The target was a DUF2917 domain-containing protein from Burkholderiales.

Target sequence: MTSNQPFELPPGQALRLPTRPQALLQVLRGRVWLTCAGDLDDHFLSAGQQWPLGAAGVVIEADGPTPVQLRVAAQTGGRAEPVVPAAALSR

Starting nanobody (VHH) binder, numbered sequentially along the chain: QVQLVESGGGLVQPGGSLRLSCAASGITSIPRTMGWYRQAPGKQRELVARSILLLPDVYADSVKGRFTISRDNDKSTVYLQMNSLKPEDTAVYYCNIKWRELGYYGPEESWGQGTQVTVSS

The predicted pose of the binder on its target:
């Protein structure tokens, strides 16, 4: 069963998301600074944007002064798979 | 004020080794990225190695197997162990960090002033 519960990531906290086939990181609120394994550039995602987790793992953190709200969900039109539950609970 | 202090450069014979260090001060968070770039006279600055928090290290193809990057987050210090040095490694080596100030948009990037590495017989 895919968990698609939103979670928050406060500023100053980095979170690693492993490679997950057929999963997307979705930004619901705020702006995320994302670094992809093997990638030399910074990537920024705003609300309504998403990033596929199927090719490589990423590290993310909030960009700016407020927490971001995120969700890891199955790709649109694909079968849902369980993803890291909201136990990516920040500490 | 963020300051980066490189050390460990110098003159060495081909096949020799050097260890570069870069200590960062004045930062408010553990840098996401710490790394080393180099620039030879007349050339553009190029990536040598990068340590990315929680992700695998990255190396330029020309240094893989010879150079090893490491970091000590408690000391905000990044190291570059350079073995089997070649004349082609001669350059000014620059420390680079990407870090963020809590409460601000956009990561900050800081550069050291550079340390000379010369590989010559």
């Amino acid at each position: 069963m895919t968990s698609n519960q939103p979670f928050e990531l406060p500023p100053g906290q980095a979170l690693r998301l492993p490679t997950r086939p057929q999963a997307l990181l979705q930004v619901l609120r705020g702006r995320v600074w994302l670094t992809c394994a093997g990638d030399l550039d910074d990537h920024f995602l705003s609300a309504g944007q998403q990033w596929p987790l199927g090719a490589a793992g990423v590290v993310i953190e909030a960009d700016g002064p407020t927490p971001v709200q995120l969700r890891v969900a199955a790709q649109t039109g694909g079968r849902a798979e369980p993803v890291v539950p909201a136990a990516a609970l920040s500490r | 004020q963020v300051q980066l202090v490189e050390s460990g450069g110098g003159l060495v014979q081909p096949g020799g080794s050097l260890r570069l260090s870069c200590a960062a001060s004045g930062i408010t968070s553990i840098p996401r990225t710490m790394g080393w770039y180099r620039q030879a006279p007349g050339k553009q600055r190029e990536l040598v190695a990068r340590s990315i928090l929680l992700l695998p290290d990255v190396y330029a193809d020309s240094v893989k197997g010879r150079f090893t990057i490491s970091r000590d987050n408690d000391k905000s210090t990044v190291y570059l162990q350079m073995n089997s040095l070649k004349p082609e490694d001669t350059a000014v080596y620059y420390c680079n960090i990407k870090w963020r100030e809590l409460g601000y948009y956009g990561p900050e990037e800081s550069w050291g002033q550079g340390t000379q590495v010369t590989v010559s017989s």

All structures and outcomes reported here came from computational prediction, and no affinity was measured.

## Round 1: position 54

Introducing L to M at position 54, in the binder's CDR2, left the predicted affinity about the same. Leucine lay against target R16, and methionine kept that contact while adding a hydrogen bond to R16 through its backbone. Elsewhere, binder L55 gained contact with target C36, and binder R50 lost its hydrogen bond to the backbone of target L40. Either hydrophobic side chain appeared acceptable. The starting design remained the parent, the best design so far and the basis for the next substitution.

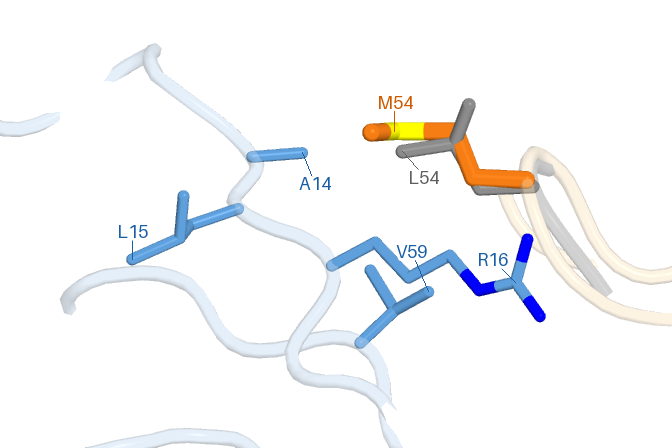
L to M at binder position 54, with the old side chain in gray, the new one in orange, and target A14, L15, R16 and V59 in blue. Dashes in these pictures mark polar contacts in a single prediction; the text follows the consensus of the predictions, so the two can differ.

## Round 2: position 104

When the binder took on Y to I at position 104, in CDR3, the computed result was essentially no change in binding. The backbone of Y104 had hydrogen-bonded to that of target G64, whereas isoleucine only grazed target D63 and G64. Binder L54 meanwhile gained a backbone hydrogen bond to target R16. The aromatic ring seemed dispensable, but the substitution was not carried forward.

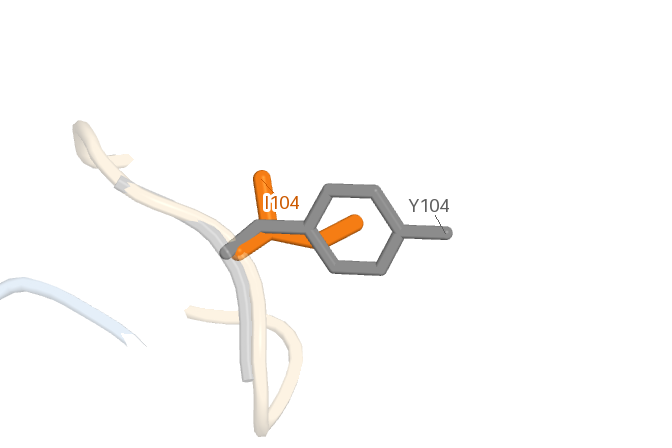
Y to I at binder position 104, with no target residue near enough to be drawn.

## Round 3: position 32

Relative to the parent, R to Y at position 32, in CDR1, weakened the modelled association. Arginine had formed a salt bridge with target E61, hydrogen-bonded to target T35 and the W33 backbone, and rested against target W33, V59 and E61. The variant could not be placed reliably, so its contacts were unknown. A rigid, neutral ring probably could not replace a flexible cation in this polar network, and R32 was retained.

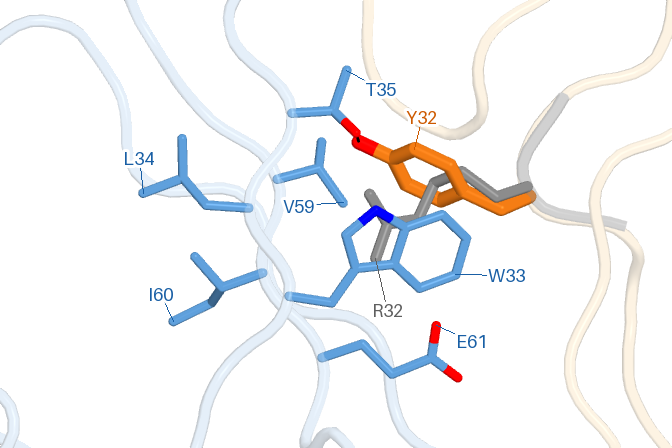
R to Y at binder position 32, shown with target W33, T35, V59 and E61.

## Round 4: position 55

For this binder, L to V at position 55, in CDR2, was predicted to hinder binding. Leucine had covered a largely nonpolar patch formed by target T35, A37 and V59. No dependable arrangement emerged for the variant. Valine is also hydrophobic, but it is shorter and branches nearer the backbone, so it may have failed to reach across the patch. The parent was kept.

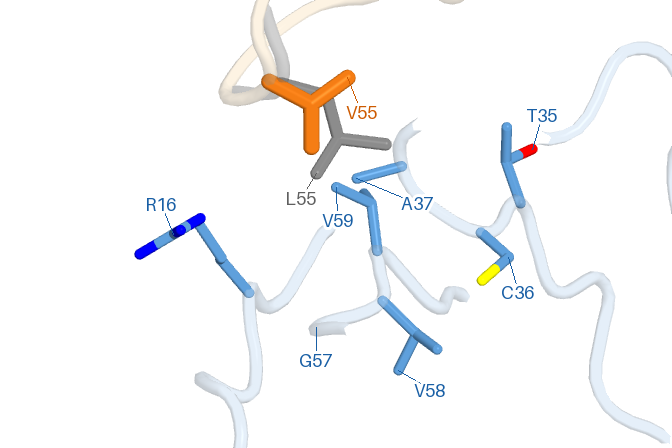
L to V at binder position 55, shown with target R16, T35, C36, A37 and V59.

## Round 5: position 107

Introducing P to V at position 107, in CDR3, lowered the predicted affinity. Proline had sat against the aromatic rings of target W33 and F44, and the valine complex was too uncertain to interpret. The result suggested that hydrophobicity alone was insufficient here, perhaps because a short, branched side chain fitted the rings poorly or altered the loop. The substitution was discarded.

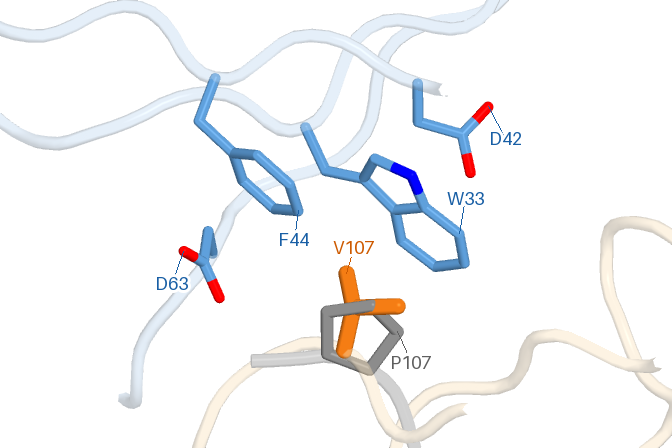
P to V at binder position 107, shown with target W33, D42, F44 and D63.

## Round 6: position 105

With Y to F at position 105, in CDR3, the binder showed no appreciable change in predicted binding. Phenylalanine lay along target D63, G64 and P65 just as tyrosine had. Because the two differ only by a hydroxyl group, the ring probably supplied the useful contact with this target loop. The parent kept its tyrosine.

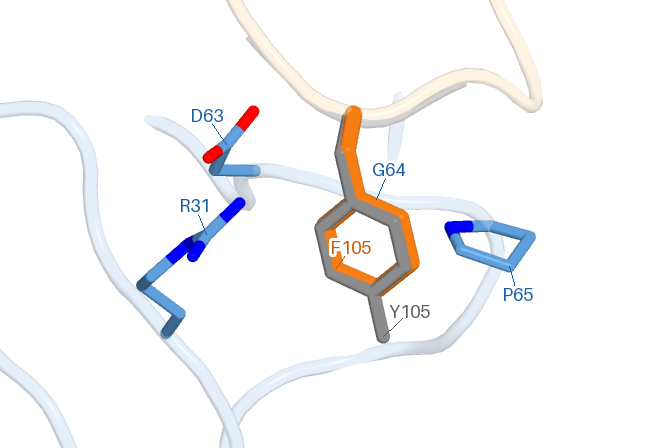
Y to F at binder position 105, shown with target R31, D63, G64 and P65.

## Round 7: position 107

Compared with the parent, P to R at position 107 strengthened the modelled association. Arginine preserved the contacts that proline had made with target W33 and F44, and also reached target D42 to form a salt bridge. Binder L55 gained contact with target C36 as well. Arginine likely suited the site because it can lie along aromatic rings while presenting a positive charge to a neighboring carboxylate. This variant became the parent.

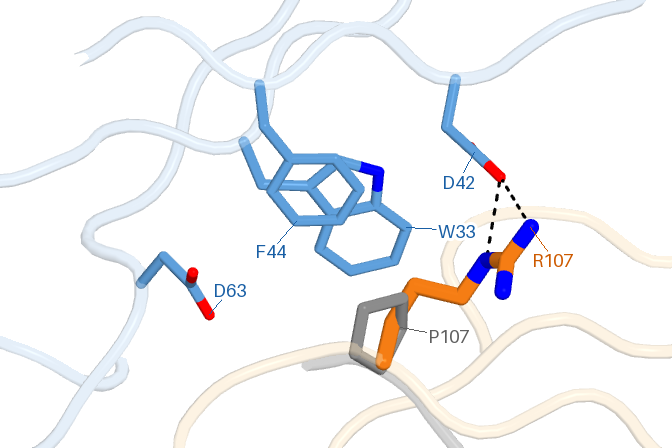
P to R at binder position 107, shown with target W33, D42, F44 and D63.

## Round 8: position 103

In this binder, G to I at position 103, in CDR3, hindered computed binding. Glycine had made only glancing contact with target G64 and P65, and the position of the variant on the target was uncertain. Isoleucine may have crowded that target loop or disfavored a backbone conformation available to glycine. G103 was retained.

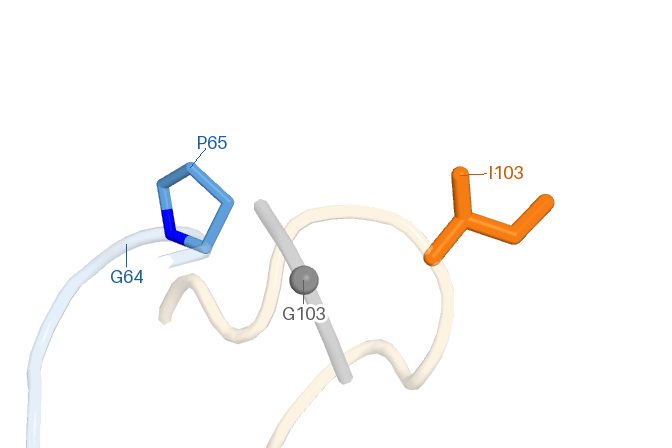
G to I at binder position 103, with the variant overlaid on the parent's pose beside target G64 and P65.

## Round 9: position 98

Introducing K to R at position 98, in CDR3, raised the predicted affinity. Both residues formed a salt bridge with target D42, but arginine added a hydrogen bond to the backbone of target L40. Its broad guanidinium group plausibly allowed it to engage both partners at once. Binder R100 lost its packing against target E61 in the same model. The substitution was carried forward alongside R107.

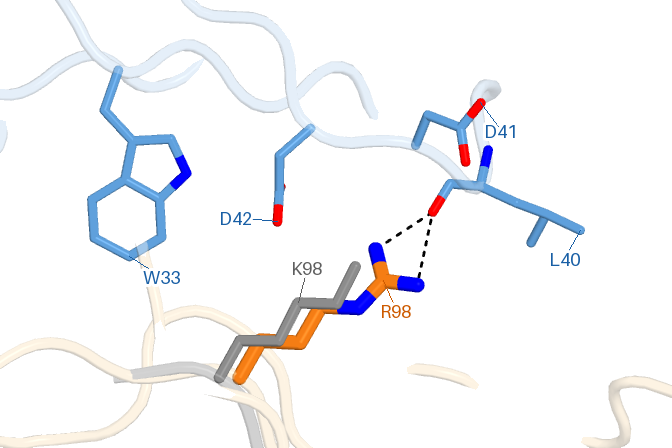
K to R at binder position 98, shown with target W33, L40, D41 and D42.

## Round 10: position 101

When the binder took on E to D at position 101, in CDR3, the result was a large predicted loss of binding. Neither residue contacted the target consistently. Elsewhere, binder R32, L54 and L102 lost packing against target T35, A14 and P11, respectively. Binder R32 gained a hydrogen bond to the target V59 backbone, and binder L55 and Y104 met target T35 and P65, respectively. These mixed shifts did not explain the size of the loss. E101 was retained.

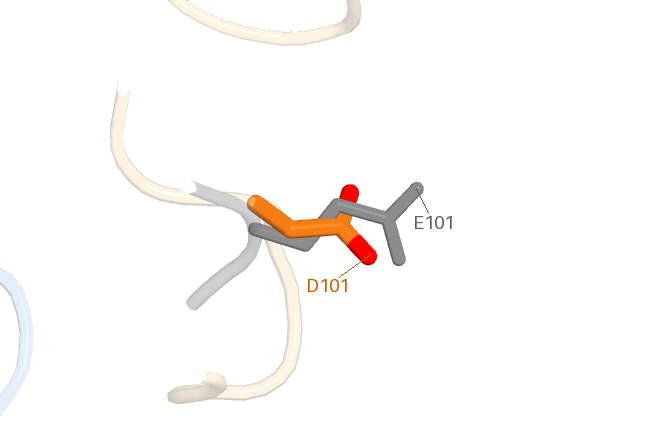
E to D at binder position 101, with no target residue close enough to appear.

## Round 11: position 32

Relative to the parent, R to K at position 32 weakened the predicted association. Lysine kept the contacts with target W33, T35 and V59 and added hydrogen bonds to the backbones of target W33 and V59. However, it touched target E61 without forming arginine's salt bridge. Binder R100 also lost its salt bridge to E61, while gaining packing against target D63. Positive charge alone seemed insufficient at position 32 without the reach and shape of arginine, and the parent was kept.

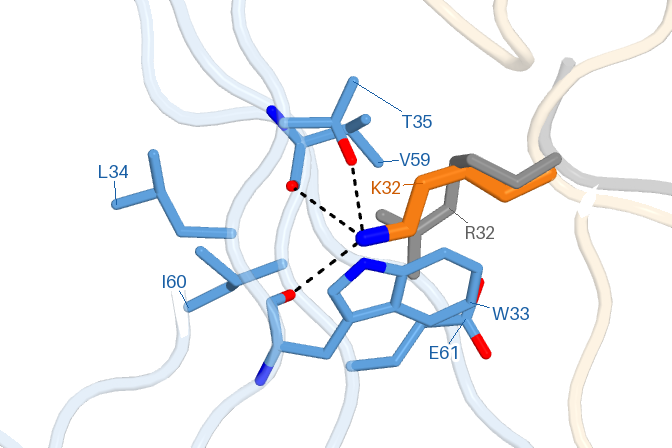
R to K at binder position 32, shown with target W33, T35, V59 and E61.

## Round 12: position 98

For this binder, R to V at position 98 was computed to hinder binding. Valine rested against target W33 but gave up the salt bridge with target D42 and the hydrogen bond to the target L40 backbone. Binder R107 gained packing against target D42, and binder I52 lost contact with target A37. The new nonpolar contact apparently did not compensate for the lost polar ones, so R98 stayed.

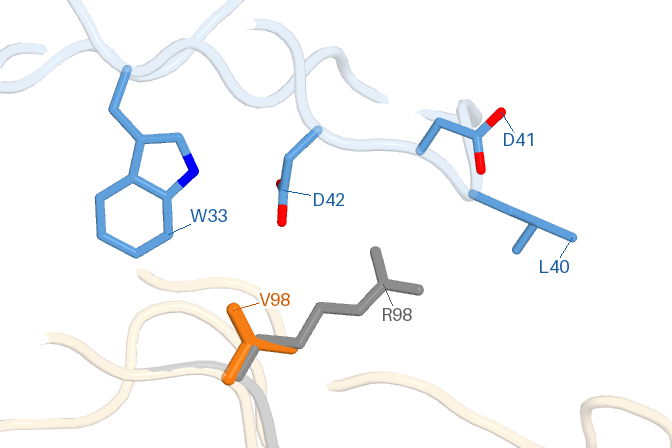
R to V at binder position 98, shown with target W33, L40, D41 and D42.

## Round 13: position 100

Introducing R to S at position 100, in CDR3, raised the expected affinity. Arginine had formed salt bridges with target E61 and D63 and a hydrogen bond to the target A62 backbone. Serine replaced these with a hydrogen bond to target E61 and stayed against target W33, while binder L54 gained contact with target L15. The contacts alone did not explain the gain, although a small, neutral residue may have eased crowding or repulsion among the binder's arginines. This variant became the parent.

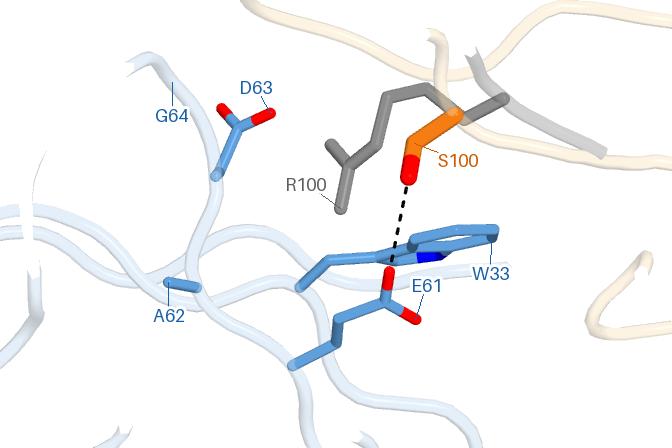
R to S at binder position 100, shown with target W33, E61, A62, D63 and G64.

## Round 14: position 33

With T to V at position 33, in CDR1, the binder showed a large loss of modelled binding. Threonine had no consistent target contact, and valine only brushed target T35. Binder R32 gained hydrogen bonds to the backbones of target W33 and V59, while binder L54 lost contact with target L15. These changes offered no clear explanation. Since the two residues are similar in shape, the threonine hydroxyl may have mattered within the binder itself. The substitution was discarded.

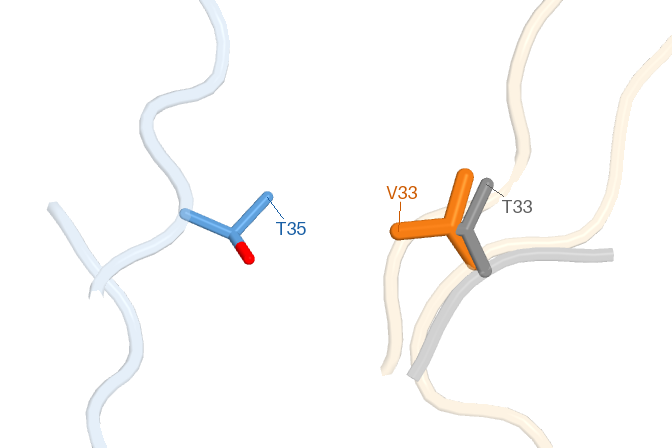
T to V at binder position 33, shown with target T35.

## Round 15: position 105

Compared with the parent, Y to D at position 105 greatly weakened the predicted association. Tyrosine had lain along target D63, G64 and P65, and the variant yielded no trustworthy binding geometry. Unlike the tolerated phenylalanine, aspartate removed the ring and would have brought a negative charge near target D63. Either effect could have contributed, and Y105 was retained.

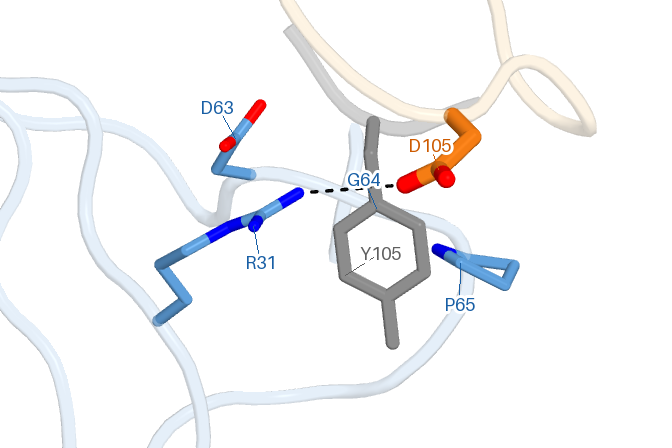
Y to D at binder position 105, shown with target R31, D63, G64 and P65.

## Round 16: position 104

In this binder, Y to F at position 104 was predicted to be neutral for binding. The hydrogen bond between its backbone and that of target G64 persisted. Together with the earlier isoleucine result, this suggested that the target distinguished little among the bulky side chains tried here. The parent was unchanged.

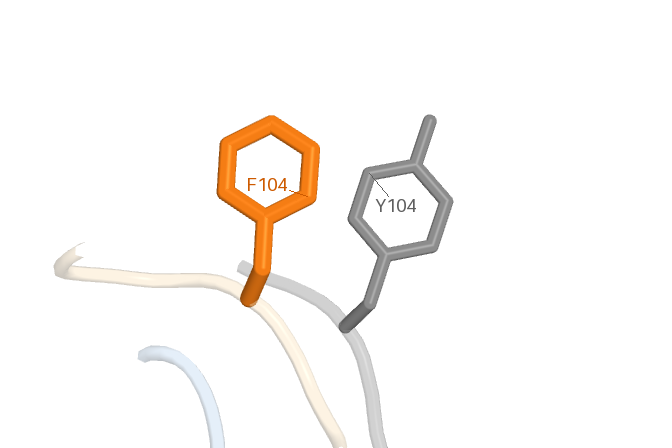
Y to F at binder position 104, with no target residue within drawing distance.

## Round 17: position 106

Introducing G to N at position 106, in CDR3, sharply lowered the computed affinity. Glycine had hydrogen-bonded through its backbone to target D63, and the asparagine variant could not be positioned with confidence. That close backbone approach may have left little room for a side chain, or required a conformation that favors glycine. G106 was retained.

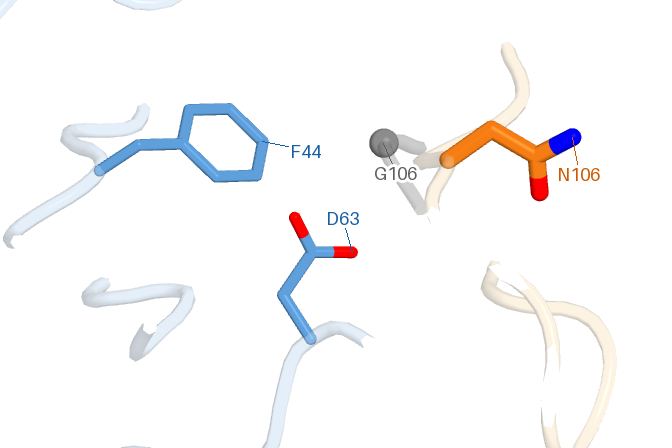
G to N at binder position 106, shown with target F44 and D63.

## Round 18: position 50

When the binder took on R to G at position 50, in CDR2, the predicted result was improved binding. Arginine had hydrogen-bonded to the target D39 backbone and leaned on target L40, which glycine scarcely reached. However, binder I52 now met target L40, binder S29 met target R91, and binder R32 gained a hydrogen bond to the target W33 backbone. Removing the bulky side chain may have let other residues settle against the target. The substitution was kept.

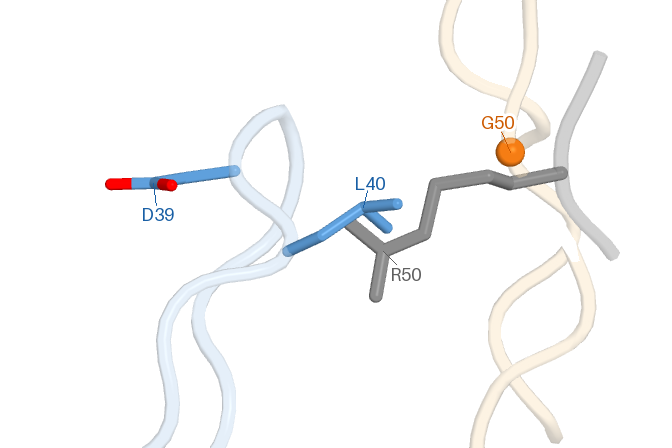
R to G at binder position 50, shown with target D39 and L40.

## Final design and target preferences

The best design combined R to G at position 50, K to R at position 98, R to S at position 100 and P to R at position 107. It was predicted to bind far better than the starting design, and its interface was modelled with confidence.

Final sequence: QVQLVESGGGLVQPGGSLRLSCAASGITSIPRTMGWYRQAPGKQRELVAGSILLLPDVYADSVKGRFTISRDNDKSTVYLQMNSLKPEDTAVYYCNIRWSELGYYGREESWGQGTQVTVSS

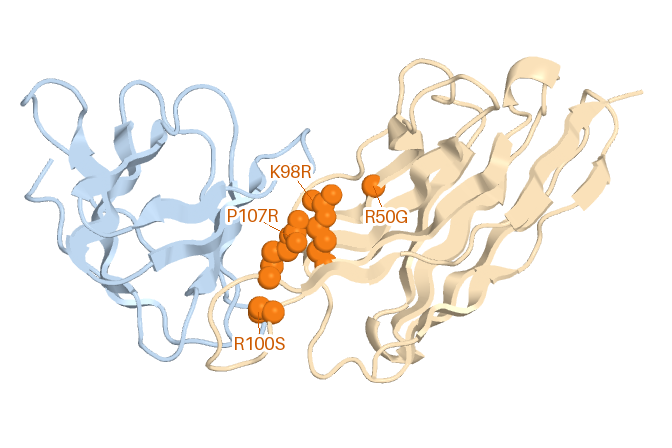
The whole final complex, with the target in pale blue, the binder in pale orange and the side chains that differ from the start as orange spheres.

The predictions favored arginine at specific binder positions: 32, paired with target E61, and 98 and 107, paired with target D42, with R107 also lying against target W33 and F44. They favored leucine at binder position 55, against the patch around target A37 and V59, and an aromatic ring, Y or F, at position 105, along target D63 to P65. Arginine was not preferred everywhere, as serine at binder position 100 and glycine at 50 each did better despite giving up polar contacts. Binder position 54 accepted L or M, and 104 accepted Y, F or I.

The predictions disfavored lysine or tyrosine at binder position 32, valine at 55, 98 or 107, and isoleucine in place of the glycine at 103. The largest computed losses came from aspartate at 105, asparagine in place of the glycine at 106, and conservative substitutions of binder T33 and E101. Those last two residues appeared best left unchanged, even though neither had a consistent target contact when it was substituted.